# Fitting a minibinder to acyl-CoA thioesterase

How does a small protein grip a surface that is part backbone, part grease and part charge? This site on acyl-CoA thioesterase combines an exposed strand, a helix bearing acidic and hydrophobic side chains, and a glycine-rich loop. A binder has to cover the nonpolar patches while compensating any polar group it takes away from water.

The target sequence: MPTPVFIKRTVLFGDCDPEGIVYTPRFSYFVLEAVQEALGVWLGGPGLRTLLGFRILPPARAFSLEFLHPVTWDDELTLRVGVSNVGTHSFSFSVEGRLSPDVVAFTASLTQVCVSPDTREVMEVPAQLRALLA

The starting minibinder, 91 residues long: MEEEDDRFEVLFTLEQFADFRRRIKEAFRERYGRLSPRMRRRIERIIRRMDREFREFQRRVREDGEEFLPVPRYVNREYQRALYLLLRLSQ

The predicted pose of the binder on its target:
Amino acid sequence: MPTPVFIKRTVLFGDCDPEGIVYTPRFSYFVLEAVQEALGVWLGGPGLRTLLGFRILPPARAFSLEFLHPVTWDDELTLRVGVSNVGTHSFSFSVEGRLSPDVVAFTASLTQVCVSPDTREVMEVPAQLRALLA
Amino acid sequence: MEEEDDRFEVLFTLEQFADFRRRIKEAFRERYGRLSPRMRRRIERIIRRMDREFREFQRRVREDGEEFLPVPRYVNREYQRALYLLLRLSQ
């Protein structure tokens, strides 16, 4: 498993609802953007473009969020992104968003499946991609 | 556009940034003869910038106990595109 990648995301007023806490769907953008940047670090190029260069389509099979502490505008989230699993046909990421070393604001999990762009059928994780993620 | 990206930063550890810098420098060295003079100058400029960042980061780690080098997304994307371009030349 490669070394986790850390991302700092400053929460904007526009990320929040009228009560001043982050609008729940915005967390999915935080996570997906962070995973994309982490892929860039691990794969050595723009994350999605480089991933597609392995001749796969990586649709999401599962995506989960658990909210542990409210987040408001001007908070700084530190997102830790890691590869949690590389299966036969899939790979998974874990994301942990912290407000401080002691305060976890949310956790997330994302599983993507390898699909052939030619056949649109599930395929094995390519060996070169497995070597970079495992 | 670039000002908006300073709210989203990749936080490199010293080891991660050293490795990223090393990968770009190695790829550049291996492919130098296949690059146009314009592209050589562009990549050399990127390497000089990363070298300056690395030296300053080493200093802050030593003197201030810094854990991370924050790199704005647009800067990181520039570095990643350079590495991607270089690696495609081996294909």

Nothing here was measured: the structures and the effects on binding are all computed predictions.

At the start, the binder's first strand pairs with the target's strand, while its third helix lies against target E37 and the loop beyond. Each round makes substitutions in the current lead, the best design so far.

## Round 1

Q: Should R to K at position 73 go forward into affinity maturation?

A: It is optional; predicted binding seems unaffected. Either side chain reaches from the binder's third helix to rest against target E37, and both are long and positive, which probably makes them interchangeable here. The lead keeps R73.

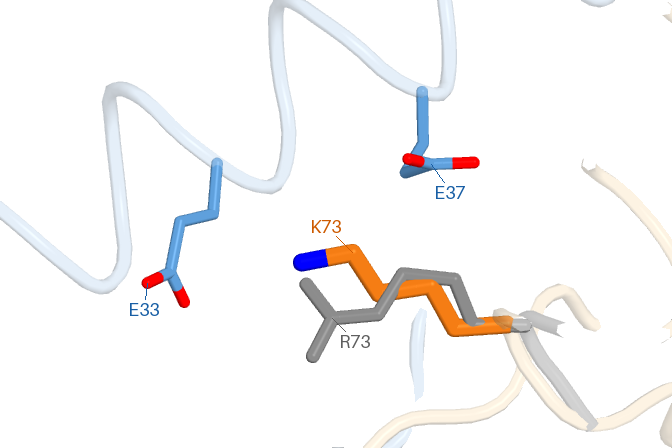
R to K at binder position 73, with the old side chain in gray, the new one in orange, and target E33 and E37 in blue. The close-ups each come from a single predicted structure, whose polar contacts are dashed; the description keeps to bonds found in a majority of the models.

## Round 2

Q: Can a variant with V to F at position 10, L to Q at 11, R to H at 73 and R to Y at 77 out-bind the current lead?

A: No, it is predicted to fall far short. In the lead, binder V10 and L11 sit against the target strand around I7, while binder R73 touches target E37 and R77 forms a salt bridge to it. The variant cannot be placed reliably. Disturbing both regions may be the cause, but no single substitution can be blamed.

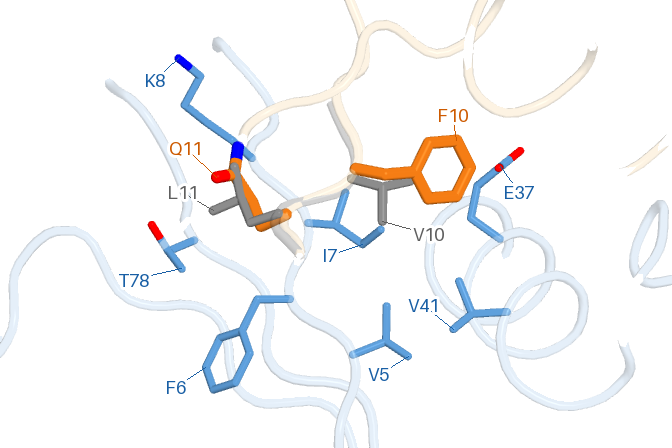
V to F at position 10 and L to Q at 11, laid onto the lead's pose near target F6, I7 and K8.

## Round 3

Q: Does R to Y at position 73 hurt binding?

A: Yes, it hurts predicted binding. Tyrosine still leans on target E37, but the salt bridge from binder R77 to that glutamate disappears. Since lysine is tolerated, position 73 seems to prefer a flexible, positive side chain beside this acidic patch.

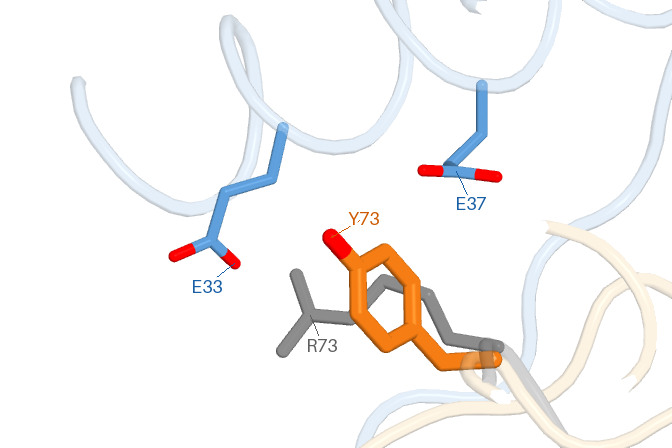
R to Y at position 73, with target E33 and E37.

## Round 4

Q: After N to W at position 76, how well does this binder bind?

A: Better than before, by prediction, and this becomes the current lead. The asparagine, on the third helix, only grazes target E37. Tryptophan hydrogen-bonds to it and covers target G40 and V41. A broad ring with an NH donor plausibly suits a spot where glycine leaves room beside a carboxylate. Elsewhere, binder F20 meets target G44, and binder Q80 leaves target G40.

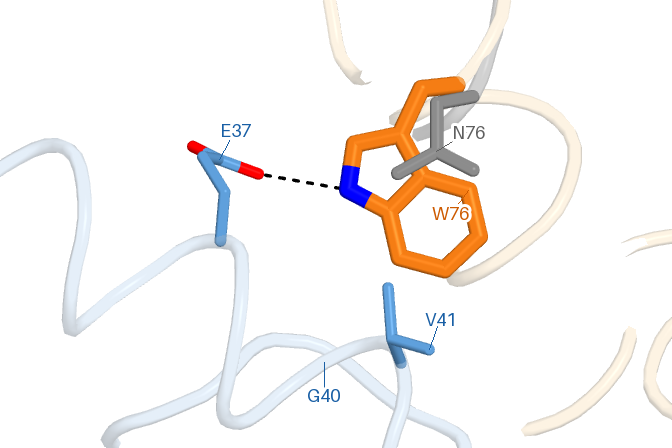
N to W at position 76, with target E37, G40 and V41.

## Round 5

Q: Should W to R at position 76 go forward?

A: No; it seems to undermine predicted binding severely. The tryptophan's fit against target E37, G40 and V41 gives way to a complex with no dependable arrangement. Arginine could in principle pair with the glutamate, so the ring's nonpolar surface probably matters more than added charge. W76 stays.

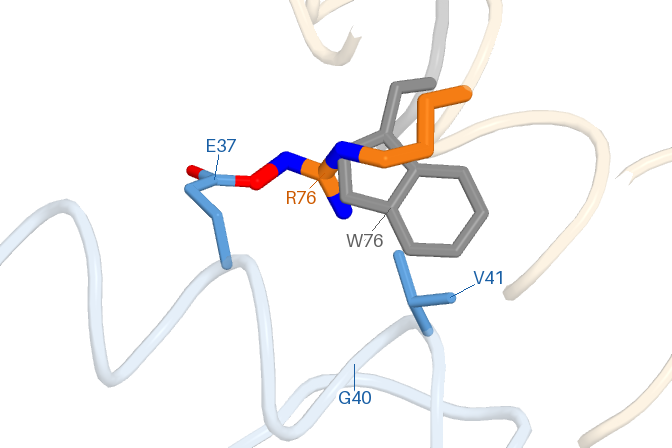
W to R at position 76, with target E37, G40 and V41.

## Round 6

Q: Can a variant with R to H at position 7, F to N at 8, E to Q at 9 and R to Q at 88 out-bind the current lead?

A: No, it falls short in the prediction. Binder positions 7 and 9 keep their backbone hydrogen bonds, but position 8 gives up its packing against target I7, R9, E33 and E37, and position 9 loses its salt bridge to target K8. Position 88 has no lasting contact either way. These effects cannot be separated here, and the set is dropped.

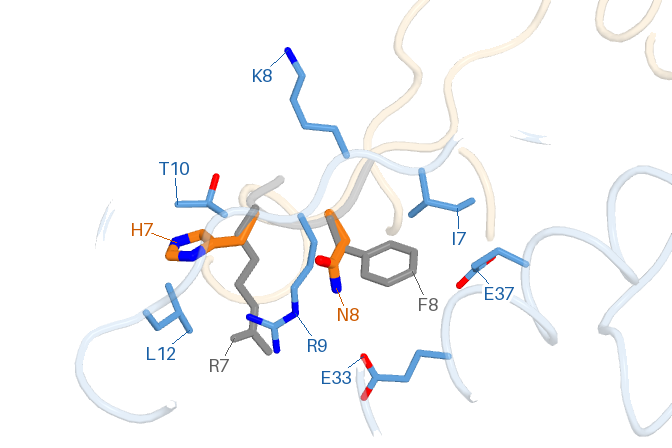
R to H at position 7 and F to N at 8, with target I7, R9, T10, E33 and E37.

## Round 7

Q: Does F to Y at position 12 hurt binding?

A: Yes, it is predicted to hurt badly. Binder F12, on the first strand, rests on target V41, which tyrosine hardly reaches. Binder V10 also loses target I7, and binder R23 loses its hydrogen bond to the target V41 backbone, though binder Q16 and Q80 gain contacts. The added hydroxyl may fit poorly in a snug, nonpolar space.

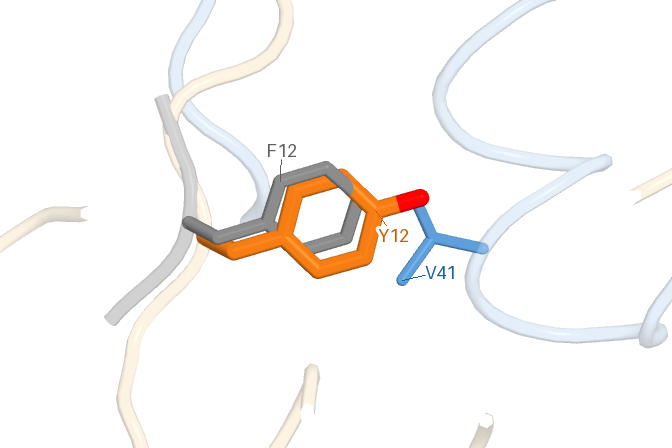
F to Y at position 12, with target V41.

## Round 8

Q: After R to H at position 7 alone, how well does this binder bind?

A: Better than before, the computation suggests, so H7 joins W76 in the lead. Both residues at this loop position hydrogen-bond through the backbone to target T10 and touch target L12. Arginine, however, holds a positive charge near target R9, and mostly neutral histidine probably relieves that repulsion. Binder R73 also gains a salt bridge to target E33. The loss in round 6 therefore likely involves the other substitutions.

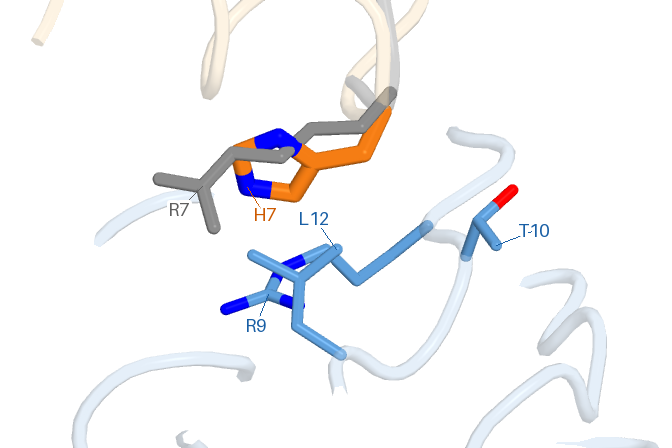
R to H at position 7, with target R9, T10 and L12.

## Round 9

Q: Should F to V at position 8, E to Q at 9, R to S at 81 and L to D at 85 go forward?

A: Yes; together they seem to boost predicted binding, and all four enter the lead. The local contacts do not explain why. Valine only brushes the target, glutamine keeps the backbone bond to target K8 but loses the salt bridge, and positions 81 and 85 make no stable contact.

Elsewhere, some packing is lost, but binder R23 gains hydrogen bonds to the backbone of target V41 and W42, and binder Y84 reaches target G45. The binder may be settling differently, though no one substitution earns the credit.

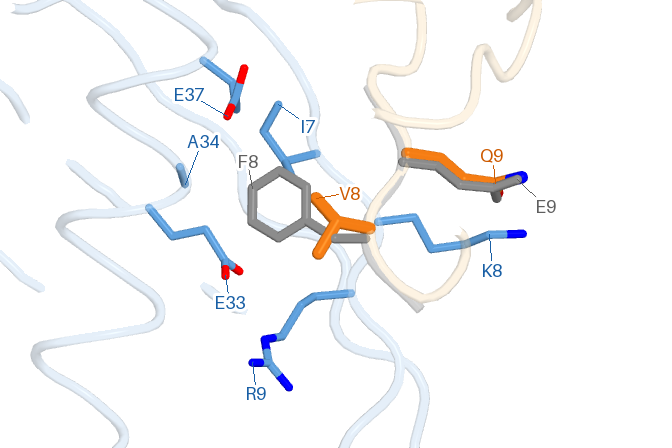
F to V at position 8 and E to Q at 9, with target I7, K8, R9 and E33.

## Round 10

Q: Can a variant with L to R at position 11, F to N at 68, Q to E at 80 and Y to D at 84 out-bind the current lead?

A: No, its computed binding falls far short. In the lead, binder L11 and F68 touch target F6, while binder Q80 and Y84 cover target G45 and P46. The variant has no trustworthy placement, perhaps because charged and polar groups make poor partners for these largely nonpolar surfaces.

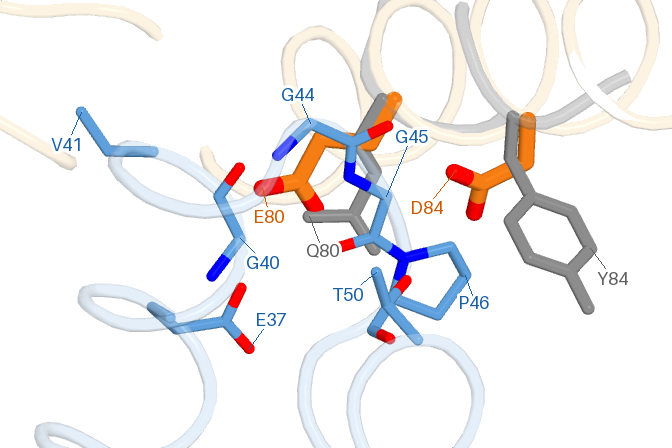
Y to D at position 84 and Q to E at 80, laid onto the lead's pose near target G44, G45 and P46.

## Round 11

Q: Does F to N at position 68, taken alone, hurt binding?

A: Yes, it hurts modelled binding. Binder F68 reaches from a loop to target F6, whereas asparagine holds no steady contact. Losing that aromatic pairing probably outweighs a new hydrogen bond from binder Q16 to the target T3 backbone. The loss is smaller than in round 10, suggesting the other substitutions there also cost something.

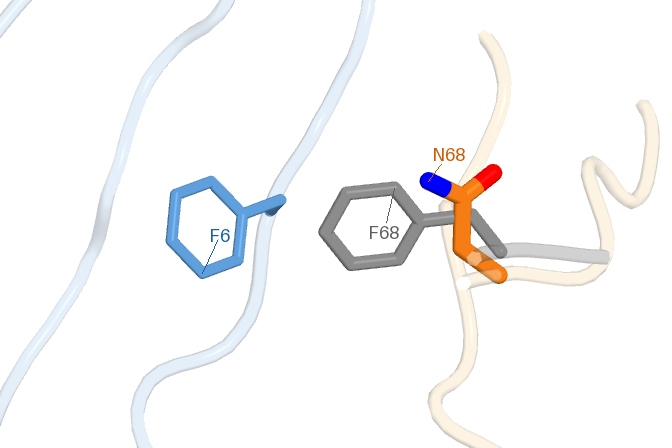
F to N at position 68, with target F6.

## Round 12

Q: After F to M at position 12, how well does this binder bind?

A: Less well than before, according to the prediction. Methionine only skims target V41, and binder R23 loses its bond to the target W42 backbone. With tyrosine also disfavored, neither hydrophobicity nor a ring seems sufficient; the position appears to suit phenylalanine's flat, wholly nonpolar shape.

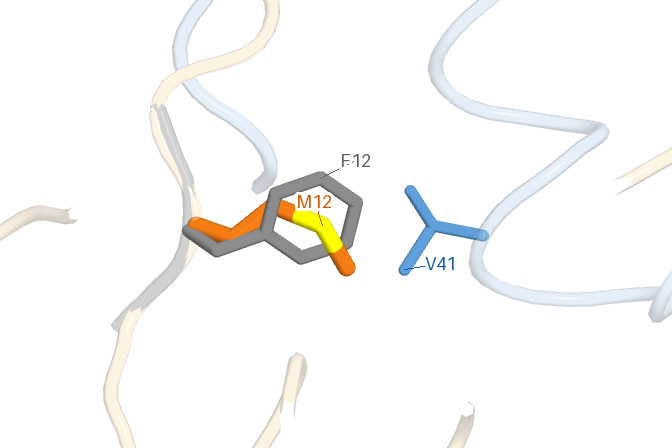
F to M at position 12, with target V41.

## Round 13

Q: Should F to K at position 12, Q to F at 16, F to M at 68 and R to Q at 77 go forward?

A: No; they seem to undermine predicted binding greatly. The variant's position on the target is uncertain, so we reason from the lead. The set removes the rings touching target V41 and F6, the amide bonded to the target P4 backbone, and a charge paired with target E37. Any of these could contribute.

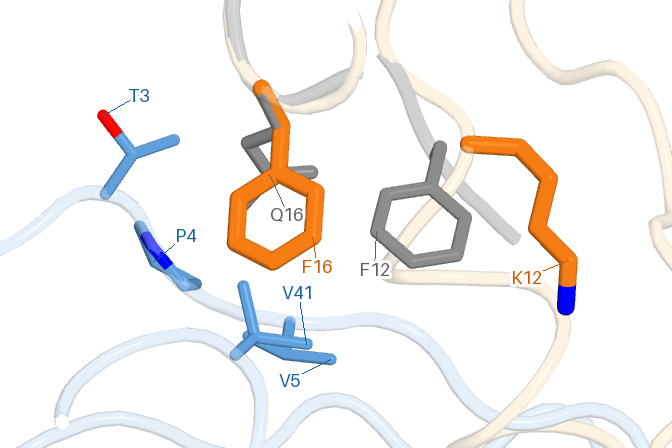
Q to F at position 16 and F to K at 12, laid onto the lead's pose near target P4 and V41.

## Round 14

Q: Can the variant with H to Q at position 7 out-bind the current lead?

A: No, the prediction is a tie, and H7 stays. Glutamine keeps the backbone bond to target T10 and the contact with target L12. This fits the idea that avoiding positive charge here matters more than having histidine's ring.

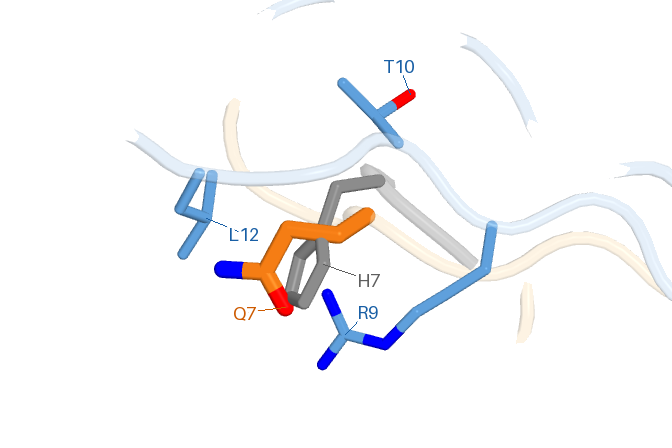
H to Q at position 7, with target R9, T10 and L12.

## Round 15

Q: Does combining Q to I at position 16, R to L at 23, F to L at 68 and R to Y at 73 hurt binding?

A: Yes, predicted binding suffers heavily. No reliable complex emerges. Isoleucine and leucine cannot supply the side-chain hydrogen bonds that binder Q16 and R23 give the target backbone. The set also removes the ring beside target F6 and the charge facing target E33, so the damage may be shared.

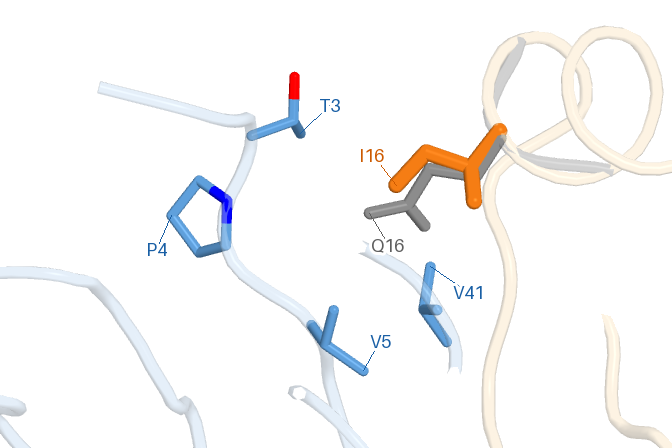
Q to I at position 16, laid onto the lead's pose near target T3, P4 and V5.

## Round 16

Q: After V to I at position 8, V to W at 10, F to I at 12 and R to L at 77, how well does this binder bind?

A: It is expected to bind far less well than before. Its contacts cannot be assigned with confidence. Tryptophan may crowd target I7 where valine fits, isoleucine at 12 may cover target V41 poorly, and leucine cannot form the salt bridge to target E37. The lead is unchanged.

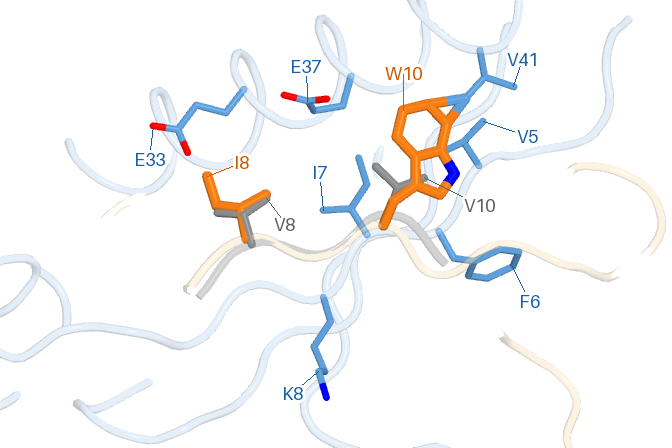
V to W at position 10 and V to I at 8, laid onto the lead's pose near target I7, K8 and E37.

## What this target wants

The best design overall is the lead from round 9, with a confidently modelled interface and far better predicted binding than the start. It carries R to H at position 7, F to V at 8, E to Q at 9, N to W at 76, R to S at 81 and L to D at 85.

Its sequence: MEEEDDHVQVLFTLEQFADFRRRIKEAFRERYGRLSPRMRRRIERIIRRMDREFREFQRRVREDGEEFLPVPRYVWREYQSALYDLLRLSQ

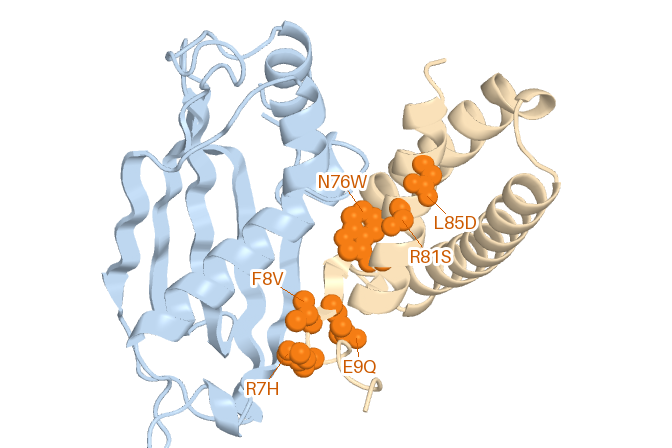
The final complex, with the target in pale blue, the binder in pale orange, and side chains that differ from the start as orange spheres.

The predictions favor a binder that pairs its backbone at positions 7, 9 and 11 with target T10, K8 and F6, and supports that pairing with aromatic packing. That means tryptophan at 76 over target G40 and V41, phenylalanine at 12 against target V41, and phenylalanine at 68 against target F6. They also favor positive side chains at 73 and probably 77, facing target E33 and E37, and a neutral one at 7 near target R9.

The favored design keeps hydrophobic binder V10 and L11 along the strand, donors Q16 and R23 aimed at target backbone, and Q80 and Y84 over the target loop. These are changed only in groups, so their individual importance is less certain.

The predictions argue against arginine at 7 or 76, tyrosine at 73, asparagine at 68, and even conservative-looking replacements for the phenylalanine at 12.